The target is a DUF4325 domain-containing protein from Vibrionaceae, and the sequence used here may be just one domain of it.

Target sequence: MIMKTKIAINKSDLASRRTASVERKALEEAILFGDAVEVDLESVNSISESYSDELFGVLVAKHGLDAFVKQVTILNAKESILRSIAKVIQRREIERKKPFETAENVAMA

The site is a mostly helical surface running from Leu65 to Lys98, with a short stretch of strand. It mixes hydrophobic side chains, such as Val69, Leu82 and Ile89, with charged ones, such as Asp66, Lys70 and Glu93. The binder is an 87-residue minibinder that faces it mainly with its first two helices.

Starting binder: MSDDADEPSPEEAIDIFRRIARLAVEENSANLAANLDWIAFGLLDELDAPEWRELIDELAEFADEIEDPRARRIFERKLRRVRELVQ

This is the structural model for those sequences.
Amino acid sequence: MIMKTKIAINKSDLASRRTASVERKALEEAILFGDAVEVDLESVNSISESYSDELFGVLVAKHGLDAFVKQVTILNAKESILRSIAKVIQRREIERKKPFETAENVAMA
Amino acid sequence: MSDDADEPSPEEAIDIFRRIARLAVEENSANLAANLDWIAFGLLDELDAPEWRELIDELAEFADEIEDPRARRIFERKLRRVRELVQ
């Protein structure tokens, strides 16, 4: 039986990587256990690229996009938030699948 | 310079969206189907409306392969949502 967990982020402006890292831990546990997770972003009006990458992008880099979108569903997010998240996860997935295709993939720091 | 090197090409992003849509079909997954619209949002600035319509038409052909009625309905609804957003 797959358990379902709902995580609501009740902040308007998401910018702190430290906070994103804490939320990522909860999502990562669900992915590893095969649980379904719903992330509710109704309250969110802005998200920095660094927050979006730390919370979602790192999970895609570690586990792959397929596993991420199979287990994680984003709810009630404004379109601008979704566009930021989508760009980050796509970038991470492409980087993950194309190691060493160009030297620039390695020099992202 | 490294910012430019980090951006995916439109073709790569389209391939990702197509792959996830195919997985939703292959697994009869309402969860994967439910994620189709927001995954597309990373592409909306990169494609003109004709390219989106062609992609949506291509993906709609996969809906016939979905055996579970609820997953098929979600899949079709999310594709319709994406089509509305590009207009």
């Amino acid at each position: 039986m797959i358990m379902k967990t709902k995580i609501a982020i009740n902040k308007s402006d998401l910018a702190s990587r430290r906070t994103a890292s804490v939320e990522r831990k909860a999502l990562e546990e669900a992915i590893l256990f095969g649980d379904a997770v719903e992330v509710d972003l109704e309250s969110v009006n802005s998200i920095s690229e660094s927050y979006s990458d730390e919370l979602f992008g790192v999970l895609v880099a570690k586990h792959g996009l397929d596993a991420f979108v199979k287990q994680v569903t984003i709810l009630n997010a404004k379109e601008s938030i979704l566009r930021s998240i989508a760009k980050v996860i796509q970038r991470r997935e492409i980087e993950r699948k194309k190691p060493f295709e160009t030297a620039e993939n390695v020099a992202m720091a | 310079m490294s910012d430019d090197a980090d951006e995916p090409s439109p073709e790569e992003a389209i391939d990702i969206f197509r792959r996830i849509a195919r997985l939703a079909v292959e697994e009869n997954s309402a969860n994967l189907a439910a994620n189709l619209d927001w995954i597309a949002f990373g592409l909306l600035d990169e494609l003109d409306a004709p390219e989106w319509r062609e992609l949506i038409d291509e993906l709609a052909e996969f809906a016939d392969e979905i055996e579970d009625p609820r997953a098929r309905r979600i899949f079709e609804r999310k594709l319709r949502r994406v089509r509305e957003l590009v207009q």

Every structure and binding effect described here comes from computation, not experiment. Each variant is built on the current lead, the best design so far, and compared with it. Mutated residues always belong to the binder, and the partners they touch belong to the target.

What happens with glutamine in place of Arg19 and tyrosine in place of Asn31? Arg19, in helix 1, forms salt bridges with Asp66 and Glu93, while Asn31, in helix 2, only grazes the area around Val69. The pair is expected to hurt badly, and no reliable complex emerges. Lost charge pairing or the bulky ring could be responsible.

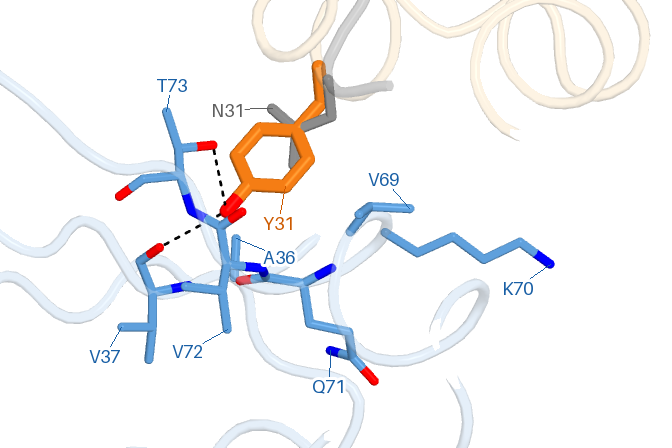
Tyrosine in place of Asn31 near target Val69, Lys70 and Thr73, with the old side chain gray, the new one orange and the target blue. Dashes in these pictures mark polar contacts in a single prediction; some don't hold up in repeat predictions, and the text doesn't count them.

How does leucine fare in place of the binder's Ile66, a loop residue with no lasting target contact? Predicted binding is essentially unchanged. Leucine also stays clear of the target, which probably explains the indifference.

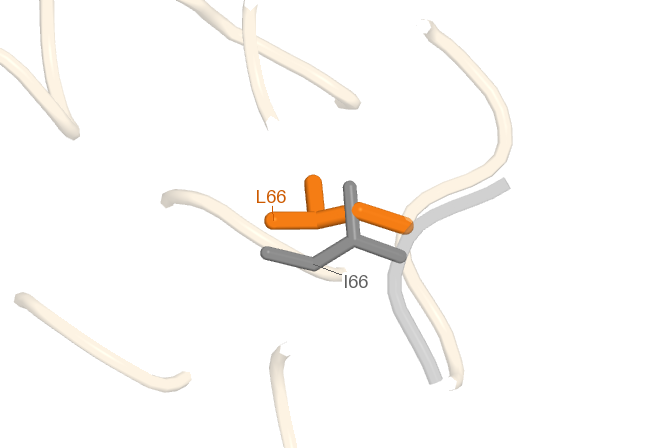
Leucine in place of the binder's Ile66, with no target residue near enough to draw.

What about valine in place of Leu32, which rests against Val69 and Lys70 from helix 2? This mutation is expected to help, and the variant becomes the current lead. Valine keeps both partners, and the binder's Leu23 now reaches Lys70, although a few other contacts disappear. The smaller side chain may let the helices settle differently around this patch.

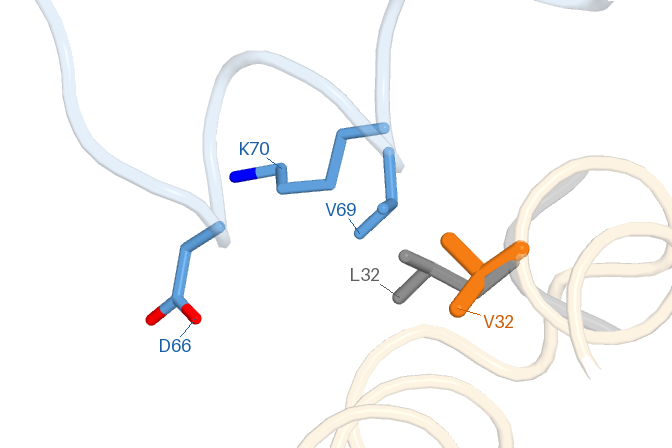
Valine in place of Leu32, beside target Asp66, Val69 and Lys70.

What follows from glycine in place of Ile20 and lysine in place of Glu27? In helix 1, Ile20 lies against Leu65 and Val69, and Glu27 pairs with Lys70. The combination is expected to hurt severely, leaving the binder's position uncertain. Either mutation could be the cause: glycine removes hydrophobic surface and tends to loosen helices, while lysine sets like charges face to face.

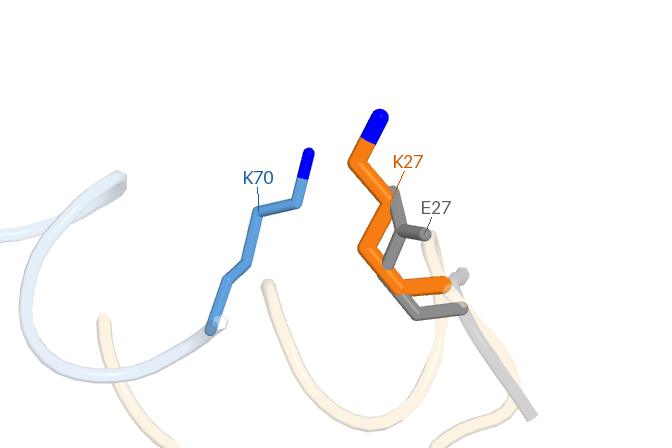
Lysine in place of Glu27, next to target Lys70.

What if helix 2 carries valine in place of Asn35 and tyrosine in place of Trp38? Asn35 hydrogen-bonds to the backbone of Val69, and Trp38 covers Phe68, Ile74, Leu82, Ile85, Ala86 and Ile89. Together they are expected to hurt greatly, and no dependable binding geometry is found. Valine's side chain cannot hydrogen-bond, and tyrosine brings a hydroxyl to an oily patch, but their effects cannot be separated here.

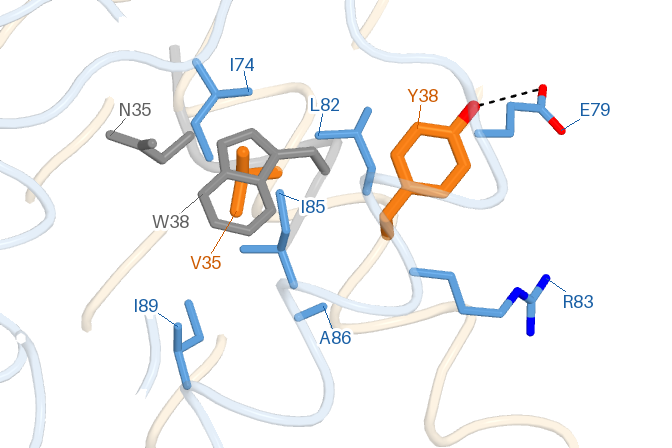
Tyrosine in place of Trp38, in the variant with valine in place of Asn35, shown with target Ile74, Leu82, Ile85 and Ile89.

And lysine alone in place of Asn35, the residue bonded to Val69's backbone? Even this single mutation is expected to hurt badly, with no trustworthy placement on the target. Lysine can donate hydrogen bonds, but its length and charge probably suit this spot much less than a short, neutral amide does.

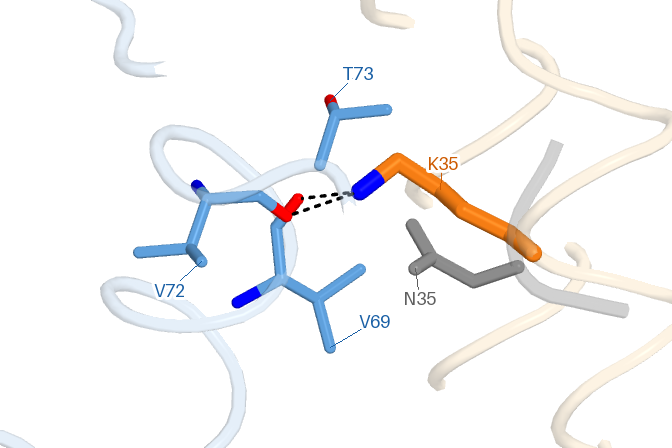
Lysine in place of Asn35, near target Val69, Val72 and Thr73.

How does arginine do in place of Leu23, which leans on Asp66 and Lys70 from helix 1? It is expected to hurt. Arginine gains a salt bridge with Asp66 but loses the contact with Lys70, and the binder's Glu27 stops packing against that lysine too. An exposed charge pair may be poor compensation for the lost packing.

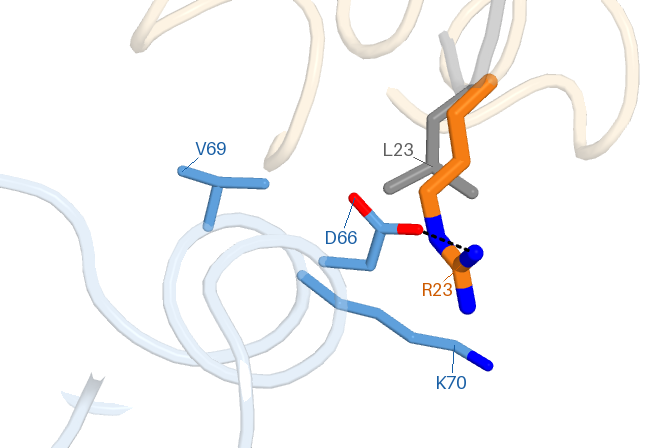
Arginine in place of Leu23, with target Asp66, Val69 and Lys70.

What comes of valine in place of Ile39, a helix 2 residue touching Ala86 and Ile89? Little change is expected. Valine only brushes Ala86 and Gln90, while the binder's Asn35 picks up a hydrogen bond to the backbone of Val72. The gain and loss may cancel, and the current lead stays.

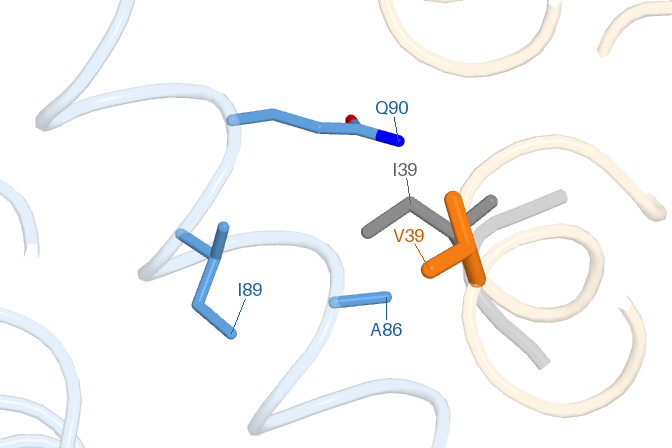
Valine in place of Ile39, near target Ala86, Ile89 and Gln90.

What do histidine in place of Ile16 and tryptophan in place of Glu27 do? In helix 1, Ile16 contacts Gln90, Glu93 and Ile94, and Glu27 is paired with Lys70. The variant is expected to hurt binding. Histidine keeps the old partners and adds Leu65, and tryptophan lies against Asp66 and Lys70, but the salt bridge is gone. That loss may outweigh the added packing, though histidine could also contribute.

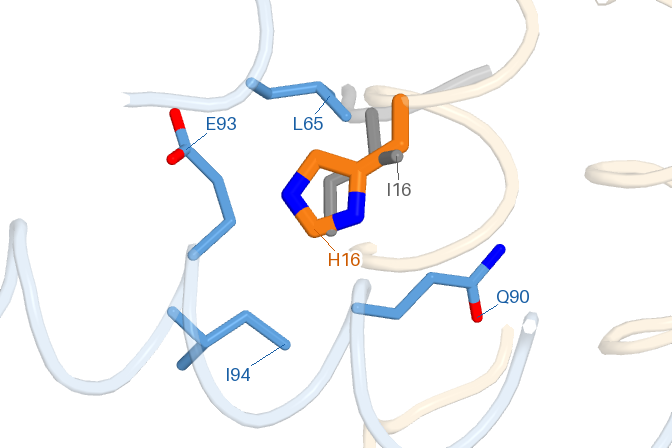
Histidine in place of Ile16, among target Leu65, Gln90, Glu93 and Ile94.

What if tryptophan in place of Glu27 comes instead with isoleucine in place of Asn35? The original residues bond to Lys70 and to Val69's backbone, respectively. This pairing is expected to hurt far more, and the complex cannot be modelled with confidence. Neither new side chain can reproduce those polar links, which is a plausible reason.

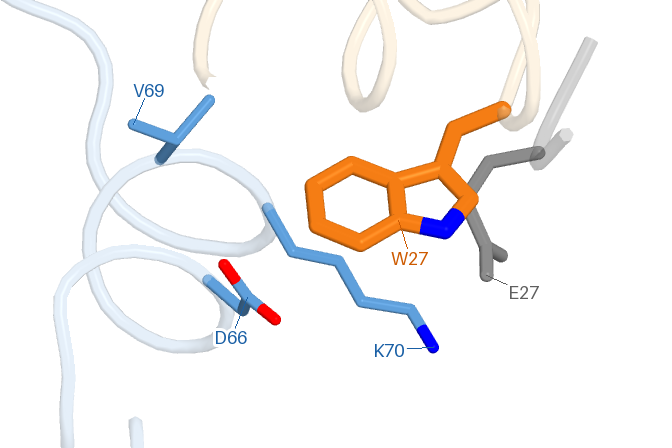
Tryptophan in place of Glu27, beside target Asp66, Val69 and Lys70.

How about isoleucine in place of Asn31 and arginine in place of Glu84? Asn31 skims Val69 and Thr73, and Glu84, in helix 4, makes no consistent target contact. These mutations are expected to help, and both enter the current lead. Ile31 packs against Gln71 and the binder's Asn35 bonds to Val72's backbone as well, though its Asp45 loses a salt bridge with Arg83. Arg84 stays off the target, so better packing at position 31 is the likelier explanation, but neither mutation is tested alone.

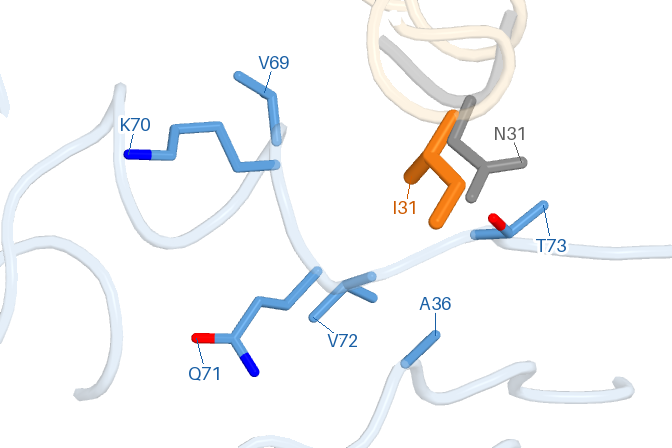
Isoleucine in place of Asn31, with target Val69, Lys70, Gln71 and Thr73.

What is the effect of aspartate in place of Asn35, which now hydrogen-bonds to the backbones of both Val69 and Val72? The mutation is expected to hurt. Aspartate makes only glancing contact with the two valines. It has nearly the same shape as asparagine but lacks the amide hydrogens, which suggests that the target's backbone needs a donor here.

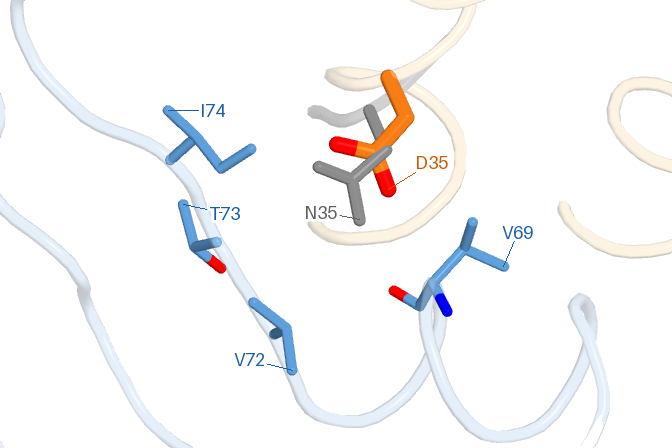
Aspartate in place of Asn35, near target Val69, Val72 and Ile74.

What happens with glutamates in place of both Pro8 and Ile39? Pro8, in the opening loop, touches Ile94, and in the current lead Ile39 rests on Val69. The two are expected to hurt substantially. Glu8 contacts Arg91 and Ile94, and Glu39 hydrogen-bonds to Gln90, but the binder's Trp38 loses Ile74 and Ile85. A charge beside the hydrophobic patch may disturb its packing, although Glu8 cannot be ruled out.

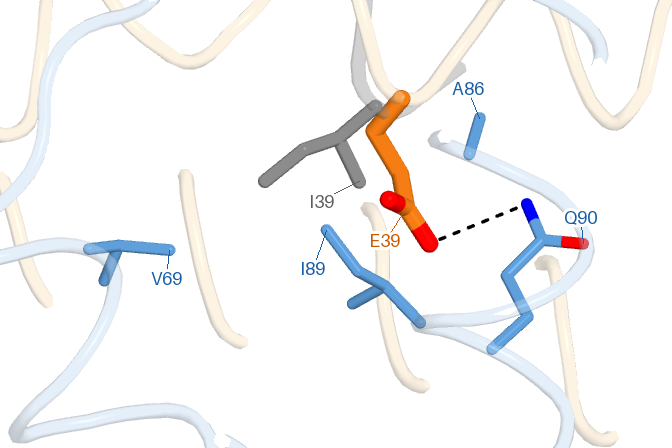
Glutamate in place of Ile39, with target Val69, Ala86, Ile89 and Gln90.

And lysine in place of Pro8, the loop residue on Ile94? The prediction hardly moves. Lysine makes no persistent target contact, so the proline's packing seems to contribute little.

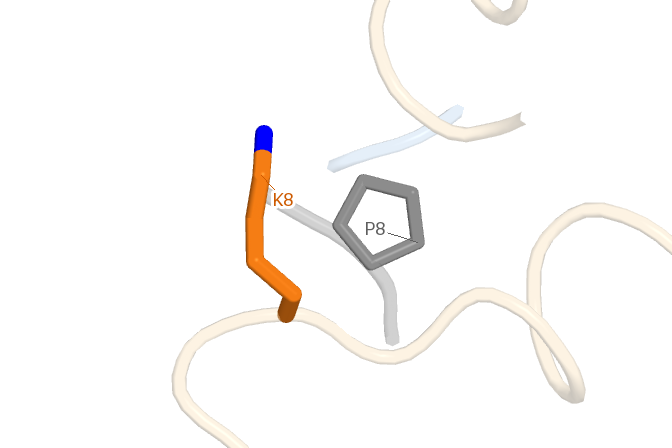
Lysine in place of Pro8, with the old binder overlaid on the new pose and no target residue close enough to show.

What does threonine do in place of Ile31, which sits against Gln71? It is expected to hurt. Threonine touches Lys70 instead, and the binder's Leu43 loses contact with Gln90. Both side chains are branched, so isoleucine's larger nonpolar surface is probably what counts.

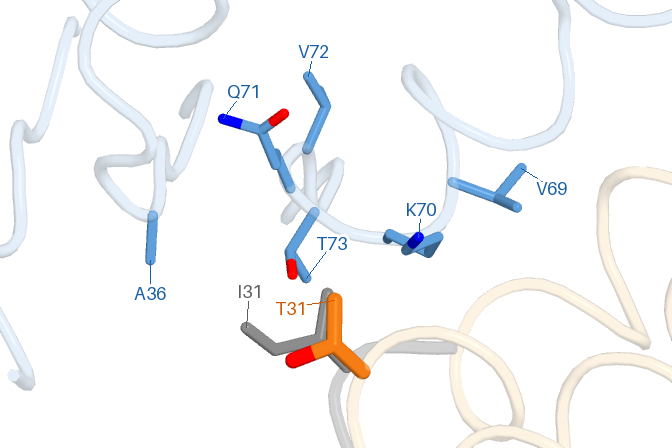
Threonine in place of Ile31, near target Lys70, Gln71 and Thr73.

What about aspartates in place of both Glu27 and Asn35, the partners of Lys70 and of the Val69 and Val72 backbones? This variant is expected to hurt heavily. Asp27 keeps the salt bridge but no longer packs against Lys70, and Asp35 again loses the hydrogen bonds. The drop exceeds that of Asp35 alone, suggesting that glutamate's length matters as well as its charge.

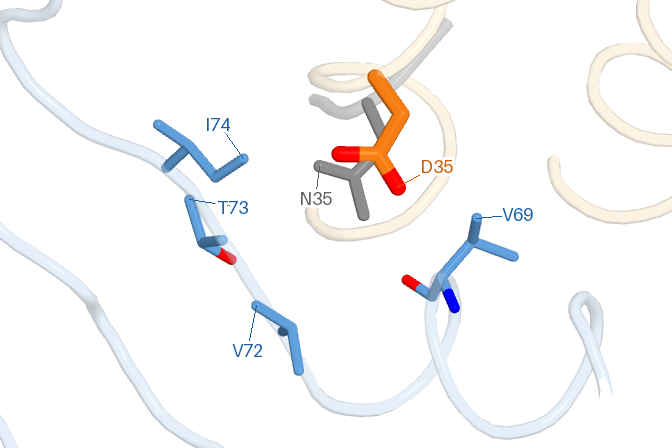
Aspartate in place of Asn35, shown with target Val69, Val72 and Thr73.

How do leucines fare in place of Trp38 and Phe41? From helix 2, Trp38 spans the hydrophobic patch between Phe68 and Ile89, and Phe41 contacts Glu79, Leu82 and Arg83. The pair is expected to help, making this variant the current lead. Leu38 keeps Leu82, Ile85, Ala86 and Ile89, Leu41 keeps Leu82 and Arg83, and the binder's Ile39 gains Leu65. Smaller side chains may seat the helix better, though neither mutation can be credited alone.

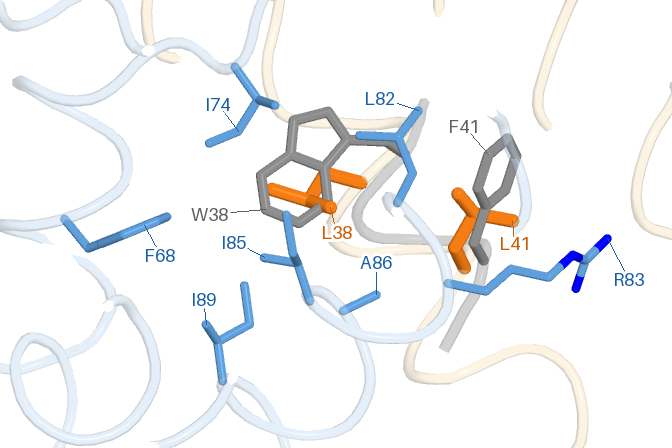
Leucines in place of Trp38 and Phe41, against target Leu82, Arg83, Ile85, Ala86 and Ile89.

That variant is the best overall, carrying Ile31, Val32, Leu38, Leu41 and Arg84. It is predicted to bind far better than the starting design, with a confidently modelled interface.

Final binder: MSDDADEPSPEEAIDIFRRIARLAVEENSAIVAANLDLIALGLLDELDAPEWRELIDELAEFADEIEDPRARRIFERKLRRVRRLVQ

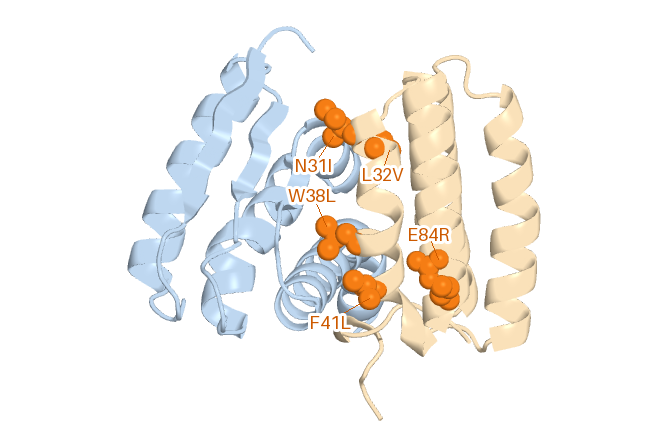
The final complex, with the target pale blue, the binder pale orange and the side chains that differ from the start as orange spheres.

For this target, the predictions favor asparagine at binder position 35, hydrogen-bonding to the backbone of Val69 and Val72. Around it they favor aliphatic side chains: isoleucine at 31 and valine at 32 along the target's Val69 to Gln71, leucine at 23 against Asp66 and Lys70, and leucines at 38 and 41 on the patch around Leu82. Ile20 and Ile39 cover the target's Leu65 and Val69, while Glu27 pairs with Lys70 and Arg19 with Asp66 and Glu93, although the evidence for positions 19, 20 and 27 comes only from double mutations.

The predictions argue against replacing Asn35, putting arginine at 23 or threonine at 31, and, less certainly, placing a charge at 39. Extra bulk or a new salt bridge does not by itself improve predicted binding, and loop positions 8 and 66 seem to matter little.